On this target, one residue stands out: an arginine on a surface helix, a long positive side chain beside a strand that a binder can line up against. The target is a DUF2796 domain-containing protein from Gemmatimonas, and the binder is a nanobody that meets it mainly through its three variable loops, CDR1, CDR2 and CDR3. Structures and binding changes alike come from computation; no experiment has confirmed them.

Target sequence: MQVPSAITLAGAISSRLAAICGTRSPLRCAPALLVAIALPVTASAQHVHGEARLIVGVEGRTGQAELRATGEDLFGFEHAARTAEERTKQTQIFTRLRTEGAKLLRFDPSLGCQVAAKNVRIDESGDHGEVVASYTINCRVAPQGKPLRFGISSAFPGIDRVSVQLVSDTAQTGATISRDRGQVVP

Starting nanobody: QVQLQESGGGLVQAGGSLRLSCATSTHTFPPLLMAWFRQAPGKEREFVAVLDNVIDSTDYANSVKNRFTISRDNAKNTVYLQMNSLKPEDTAVYYCAASLELLLDSSGSVFYNWGQGTQVTVSS

Folding the sequences together gives this model.
Amino acid sequence: MQVPSAITLAGAISSRLAAICGTRSPLRCAPALLVAIALPVTASAQHVHGEARLIVGVEGRTGQAELRATGEDLFGFEHAARTAEERTKQTQIFTRLRTEGAKLLRFDPSLGCQVAAKNVRIDESGDHGEVVASYTINCRVAPQGKPLRFGISSAFPGIDRVSVQLVSDTAQTGATISRDRGQVVP
Amino acid sequence: QVQLQESGGGLVQAGGSLRLSCATSTHTFPPLLMAWFRQAPGKEREFVAVLDNVIDSTDYANSVKNRFTISRDNAKNTVYLQMNSLKPEDTAVYYCAASLELLLDSSGSVFYNWGQGTQVTVSS
């Protein structure tokens, strides 16, 4: 049974935990870069071992990104943690997803971009459980025309390749980034 | 899907203590958040306590701070609410909740799966 999010914790969680939980005040949302990111990969439900998916959208100086990867590719296993070592690994990986956005998505330093985790969720609707991390992008200078590089395989060694789809007000492009080599331009 | 089963509710005199338990069942991933809520008759369901199940960070409603403690066992399959110094106004149905989603900004809402609830009654 699904409970509507309007019954939420918005007023009950402290500002410290609200930053972790993401609710302290009314939903204000997200930049206007809504949803127009159409995933063209609707027909492919197959997991490719070692491959994560990244969607990036930017408009003006703001943007959003979503990184999707399986538990196997992130942790080395696809079950509930059974040992202290497995739990430590999961804690490590989730902490990186939550705090290291700017290391994962590396904009040119001159742009003054911040990449902050907005949401981390588990999606068990497909054949493999996936972790989905969402980010907000806020830059002092608009990133269009400048390269975006990646540190995803460096942070998560089990990810060999990232399928990147990028939409901006000036470009729509896709690339496969192998072990963080290469770039895409917004 | 997360399944939740609460236990440990009952009748207790004011000043007393109770410990609620919530058994969780998941197959692939643990919930990212565990929480307790309560609902008194005629009132909206209100937040009591939350545990970030990854980094073990906790938070509490002001009305229960320093009296209630949320915790979990080492195997991560049971979450507890230790309730001390109970007052008649703590009388409510207590719900365990779990989320496979963690919102990290202050503007969002968390989707929870809910247990059936357990009654706590504090008599004067």

Numbering runs sequentially along each chain. The arginine is target Arg98. In the starting model, binder Asp52 (CDR2) forms a salt bridge with it, while CDR3 runs along target residues 117 to 122, pairing backbone to backbone. CDR1 places Phe29 and Leu32 on greasy ground nearby.

### Design 1: four substitutions across the three loops

Good or bad for binding: Thr28Tyr/Phe29Glu/Asp59Leu/Asp105Lys?

Bad: binding is predicted to be far worse, so the start remains the running best. In CDR1, Thr28 lies against target Glu78 and pairs backbone to backbone with Ala80, while Phe29 nestles among Gly71, Phe75, Ile122, Gly129 and Val131. Asp59 (CDR2) and Asp105 (CDR3) make only light contact. With all four changed, the model finds no binding pose it trusts. A charged Glu29 probably suits that greasy pocket badly, but the four changes can't be separated.

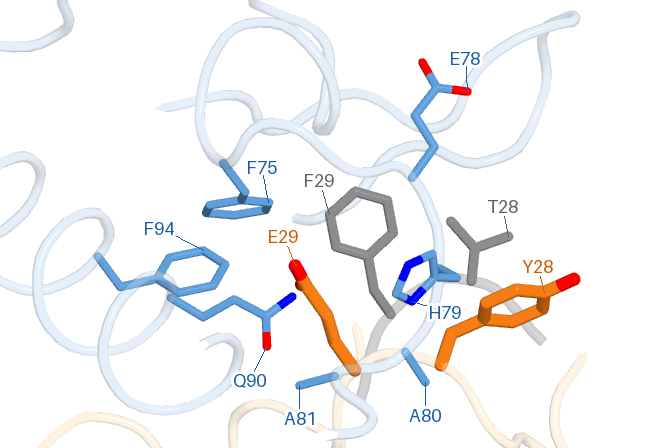
Close-up of Phe29Glu and Thr28Tyr laid onto the earlier pose, with old side chains gray, new ones orange and target residues, including Phe75, Glu78 and Phe94, blue. Only one of the repeated predictions is pictured each time, with dashes for its possible hydrogen bonds; only those that persist from model to model count as bonds in the text.

### Design 2: position 103

Does Leu103Asp hurt the binder's binding?

No, it is predicted to help, and this design becomes the running best. Leu103, in CDR3, rests against target Asn119. Asp103 has only slight contact with Leu9, Lys118 and Asn119, and the whole pose shifts. Less contact, yet a better prediction: a negative charge near Lys118 may be worth more than a greasy side chain beside polar Asn119.

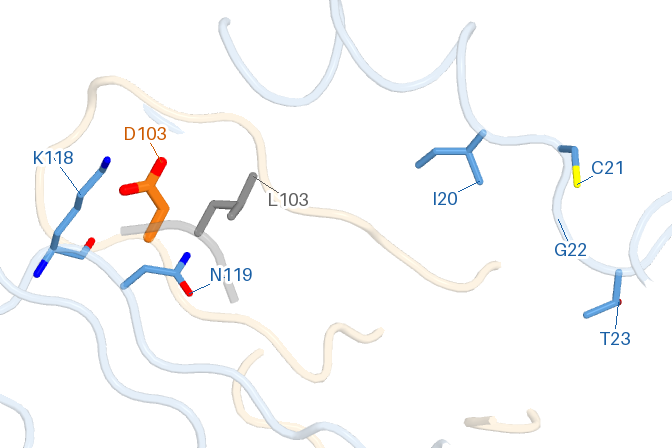
Close-up of Leu103Asp with target residues including Lys118 and Asn119.

### Design 3: position 32

For the Leu32Asp variant, which way does binding to the target change?

Downward, and steeply, according to the prediction; the running best stays. Leu32, in CDR1, packs against target Phe94 and Val120. With Asp32 the model has no dependable pose. The likely reason is polarity: a charged side chain gains little from two greasy neighbors and gives up its contact with water.

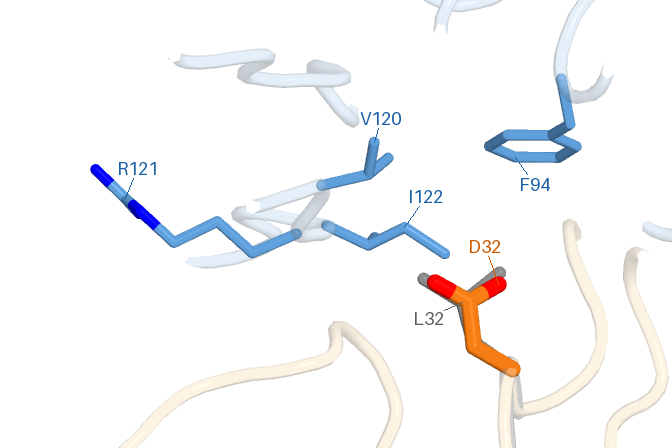
Close-up of Leu32Asp laid onto the earlier pose, with target residues Phe94, Val120, Arg121 and Ile122.

### Design 4: position 101

Would Glu101Asp hurt how this binder sticks to the target?

Yes, it's predicted to hurt badly, and the running best is kept. Glu101, in CDR3, hydrogen-bonds to target Asn119 and lies against Asn119 and Arg121. Asp101 keeps the negative charge, but the confident pose is gone. Since aspartate is one carbon shorter, reach may matter here as much as charge.

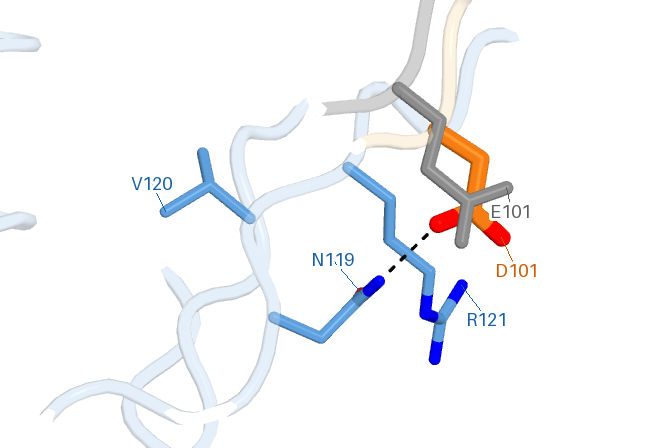
Close-up of Glu101Asp with target residues Asn119, Val120 and Arg121.

### Design 5: position 103 again

Good or bad for binding: Asp103Tyr?

Bad, by prediction, though not a collapse; Asp103 stays in the running best. Tyr103 actually packs against target Asn119, where Asp103 had only light contact, and the pose shifts. More contact does not rescue it. Losing the negative charge near Lys118 is a plausible cause, in keeping with the earlier gain from Leu103Asp.

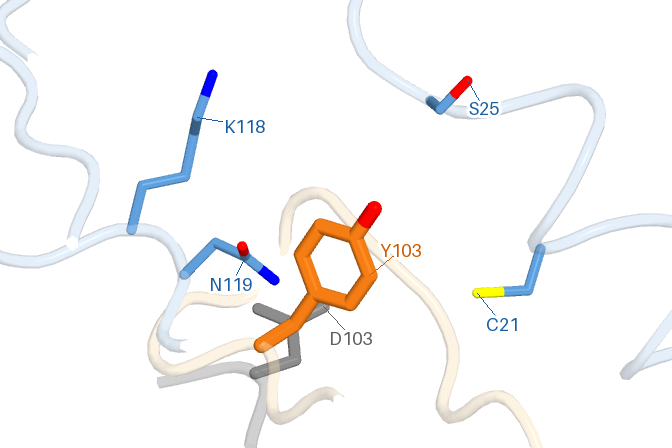
Close-up of Asp103Tyr with target residues Cys21, Ser25, Lys118 and Asn119.

### Design 6: position 29

Does Phe29Lys hurt the binder's binding?

Yes, it is predicted to hurt binding severely, and the running best is unchanged. Phe29 sits against target Gly71, Phe75, Ile122, Glu124, Gly129 and Val131. Lys29 leaves the model without a trustworthy pose. Glu124 might seem to invite a positive charge, but a largely greasy pocket probably favors the aromatic ring.

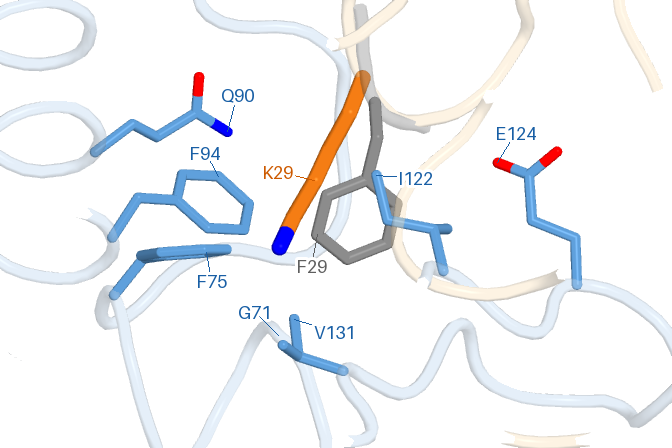
Close-up of Phe29Lys laid onto the earlier pose, with target residues including Phe75, Ile122, Glu124 and Val131.

### Design 7: four substitutions around the arginine and strand

For the Pro30Gln/Asp52Pro/Leu100Val/Leu102Asn variant, which way does binding change?

Downward, by a large predicted margin; the running best stays. Pro30 (CDR1) packs against target Gln90, and Asp52 (CDR2) holds the salt bridge with Arg98. In CDR3, Leu100 and Leu102 pair through their backbones with Ile122 and Val120, and their side chains cover Ile122 and Arg98. No confident pose survives the four changes. Proline cannot replace the charge Arg98 was paired with, which may contribute, but no single change can be blamed.

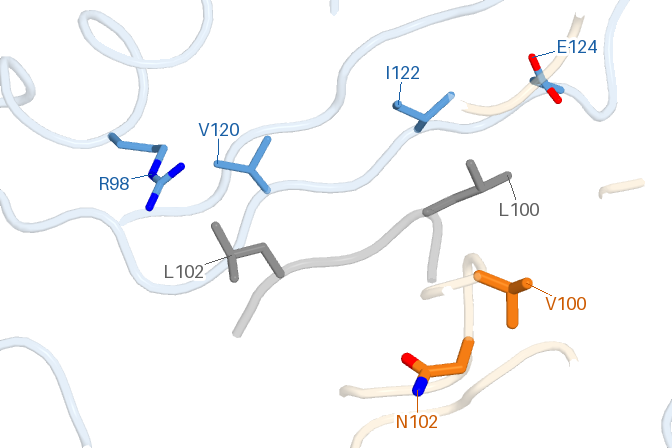
Close-up of Leu102Asn and Leu100Val laid onto the earlier pose, with target residues Arg98, Val120, Ile122 and Glu124.

### Design 8: four substitutions in CDR1 and CDR3

Would Phe29Leu/Asp103Asn/Ser109Arg/Val110Tyr hurt how this binder sticks to the target?

No, there is likely no real effect, and the running best is kept. Leu29 still reaches target Gly71, Ile122 and Gly129, adds Glu78 and Glu130, and its backbone hydrogen-bonds to Glu124. Asn103 hydrogen-bonds to Asn119. Arg109 finds no steady partner, and position 110 moves from Ile13 to Ser15. As the pose shifts, Thr28 gains hydrogen bonds to Glu124 and the backbone of Gly129, and Pro30 reaches Ala80, but Asp52 and Leu102 both lose Arg98. These gains and losses may roughly cancel.

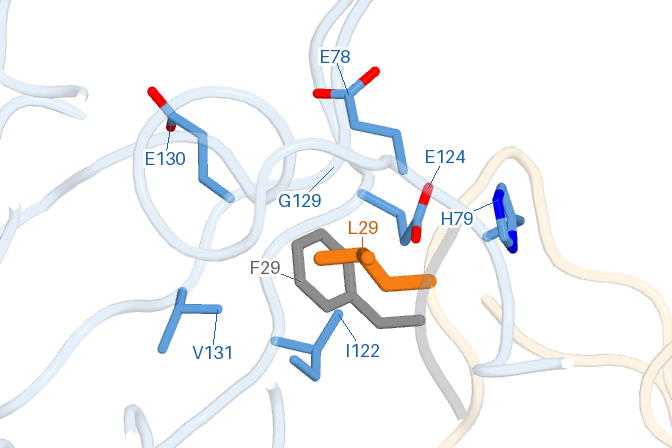
Close-up of Phe29Leu with target residues including Glu78, Ile122, Glu124 and Glu130.

### Design 9: position 27

Good or bad for binding: His27Ala?

Neither good nor bad, the prediction says, so His27 stays in the running best. In CDR1, His27 only grazes target His79 and Ala80; Ala27 grazes Ala80 and Glu124. The pose shifts a little to bring binder Phe37 against Val3 and give Val54 a backbone hydrogen bond to Thr91. A side chain with so little contact probably has little to lose.

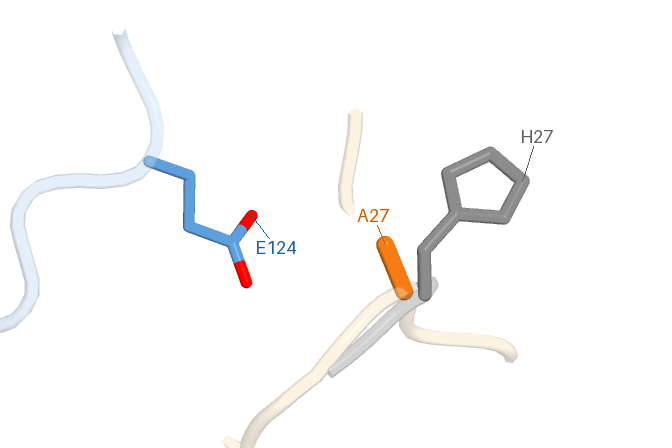
Close-up of His27Ala with target residue Glu124.

### Design 10: position 55

Does Ile55Gln hurt the binder's binding?

Yes, it is predicted to hurt binding, and the running best stays. Ile55, in CDR2, lightly touches target Thr95 and Arg98; Gln55 touches only Arg98. In the shifted pose Asp103 gains a hydrogen bond to Asn119, while Asp52 loses its salt bridge with Arg98 and Leu102 its packing there. Those losses could explain the drop, yet Design 8 lost the same two contacts without falling, so the contacts don't settle it.

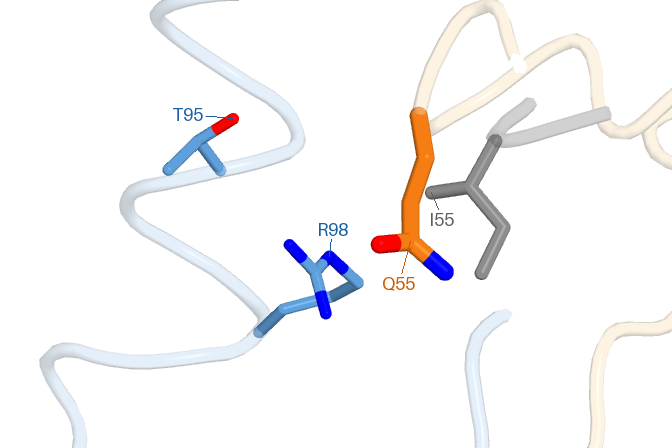
Close-up of Ile55Gln with target residues Thr95 and Arg98.

### Design 11: four substitutions in CDR2 and CDR3

For the Ile55Ser/Leu102Phe/Gly108Leu/Tyr112Lys variant, which way does binding change?

Upward: binding is predicted to improve, and this design becomes the running best. Ser55 still grazes target Arg98. Phe102 keeps what Leu102 had, packing against Arg98 and pairing through its backbone with Val120. Positions 108 and 112 have no steady contact before or after. Val54 now reaches Arg98, while Leu104 lets go of it. The broad aromatic ring of Phe102 may suit the long arginine side chain, but the four changes arrive together and none can claim the gain.

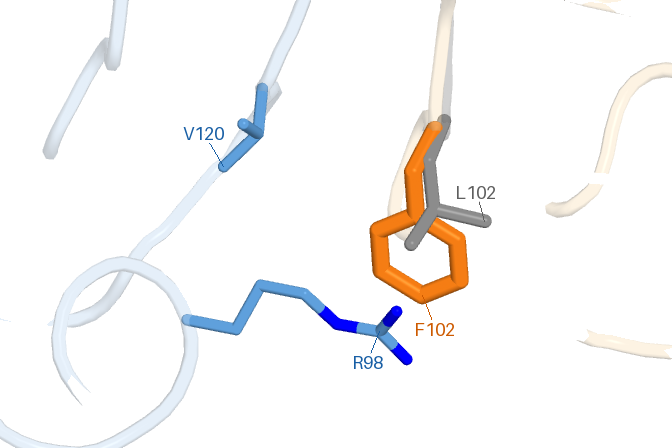
Close-up of Leu102Phe with target residues Arg98 and Val120.

### Design 12: four substitutions in CDR1 and CDR3

Would Thr28Lys/Leu32Lys/Leu100Ile/Phe102Pro hurt how this binder sticks to the target?

Yes, it's predicted to hurt a great deal; the running best holds. Thr28 lightly touches several target residues, among them Glu78 and Glu124. Leu32 packs against Phe94, Val120 and Ile122, Leu100 pairs with and covers Ile122, and Phe102 does the same with Val120 and Arg98 respectively. The substituted version has no reliable pose. Lys32 puts a charge on greasy ground, as Asp32 did, and that may be part of the trouble; the mix hides each share.

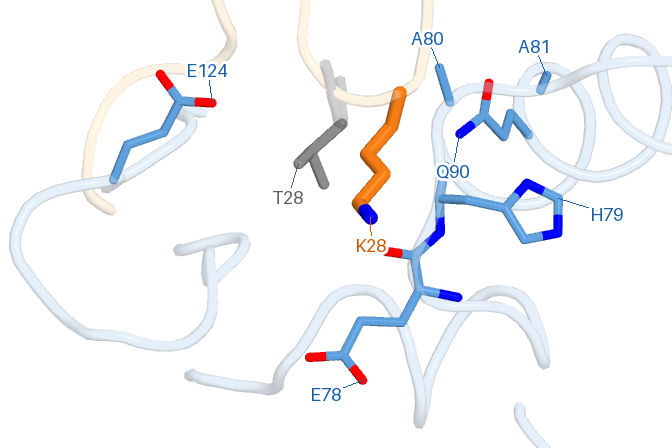
Close-up of Thr28Lys laid onto the earlier pose, with target residues including Glu78, Gln90 and Glu124.

### Design 13: another four in CDR1 and CDR3

Good or bad for binding: Thr28Pro/Leu32Glu/Leu100Thr/Leu104Phe?

Bad, with a large predicted loss, and the running best is unchanged. Leu104 pairs through its backbone with target Lys118 and packs against it; the other three positions have the contacts just described. Again no confident pose remains. Glu32 is another charge facing Phe94, Val120 and Ile122, a likely handicap, though this design doesn't isolate it.

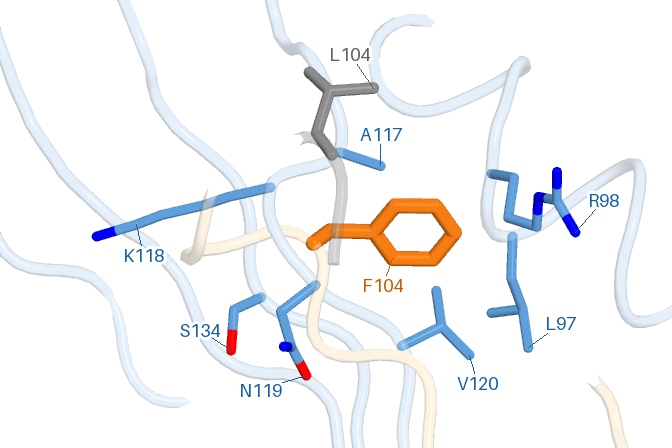
Close-up of Leu104Phe laid onto the earlier pose, with target residues including Arg98, Ala117, Lys118 and Val120.

### Design 14: Thr26 and three CDR3 neighbors

Does Thr26Tyr/Leu100Lys/Glu101Trp/Asp103Glu hurt the binder's binding?

Yes, it is predicted to hurt binding heavily, so the running best stays. Thr26 only grazes target Ala80, but Leu100 covers Ile122, Glu101 hydrogen-bonds to Asn119, and Asp103 sits lightly by Lys118 and Asn119. The changed loop yields no pose to rely on. Trp101 gives up a negative charge beside Arg121, a plausible cost, but one of four entangled changes.

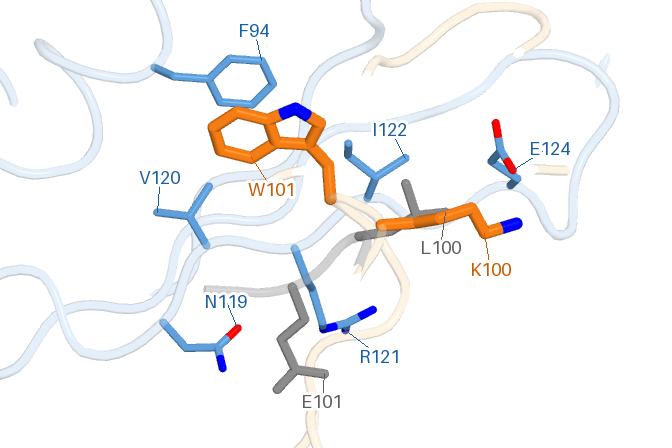
Close-up of Glu101Trp and Leu100Lys laid onto the earlier pose, with target residues including Asn119, Arg121 and Ile122.

### Design 15: position 28

For the Thr28Arg variant, which way does binding to the target change?

Upward: binding is predicted to improve, and this design becomes the running best. Thr28 had only light contacts with target Glu78, His79, Ala80, Gln90 and Glu124. Arg28 packs against Glu78 and His128, forms a salt bridge with Glu124, and its side chain hydrogen-bonds to the backbone of Asp127. A long positive side chain plausibly suits this acidic patch.

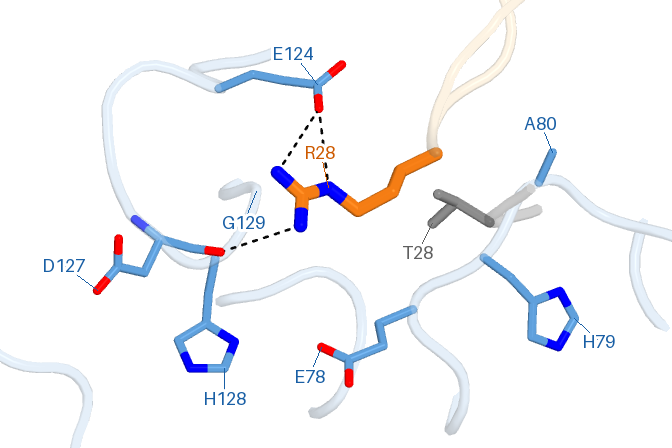
Close-up of Thr28Arg with target residues including Glu78, Glu124, Asp127 and His128.

### What this target wants from a binder

The overall best is this last design, carrying Leu103Asp, Ile55Ser, Leu102Phe, Gly108Leu, Tyr112Lys and Thr28Arg. It is predicted to bind far better than the start.

Final nanobody: QVQLQESGGGLVQAGGSLRLSCATSTHRFPPLLMAWFRQAPGKEREFVAVLDNVSDSTDYANSVKNRFTISRDNAKNTVYLQMNSLKPEDTAVYYCAASLEFDLDSSLSVFKNWGQGTQVTVSS

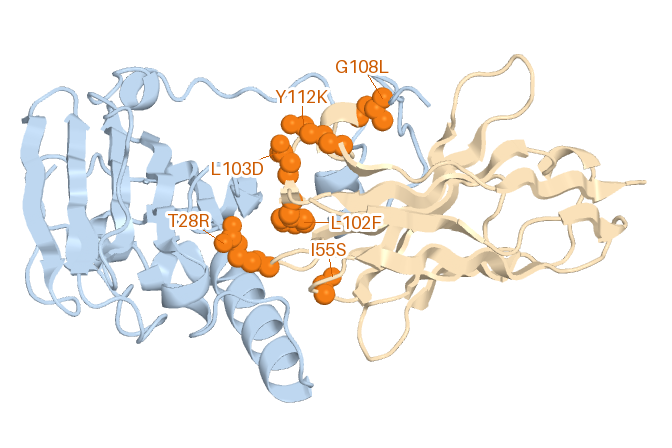
The whole final complex, target pale blue and binder pale orange, with side chains that differ from the start as orange spheres.

The predictions favor a greasy core in CDR1. Position 29 wants phenylalanine; leucine held level in a mixed design, while lysine alone was ruinous. Position 32 wants leucine, and aspartate alone was ruinous there. Charge is the thing to avoid at both.

Around that core, charges should answer the target's own. Arginine at 28 meets Glu124, and aspartate at 103, near Lys118, outdoes leucine and tyrosine. Glutamate at 101 serves Asn119 and Arg121, and even aspartate fails to replace it. Asp52 pairs with Arg98, although designs that lost this bridge did not always fall.

Along the target strand, Leu100, residue 102 and Leu104 combine backbone pairing with side-chain packing. Keeping them is the cautious choice, since changes at 100 and 104 were tried only in mixtures that failed. Phenylalanine at 102 looks favorable over Arg98, but it arrived with other changes. Position 27 seems tolerant, and position 55 remains unsettled: glutamine hurt, while serine came in with a winning group.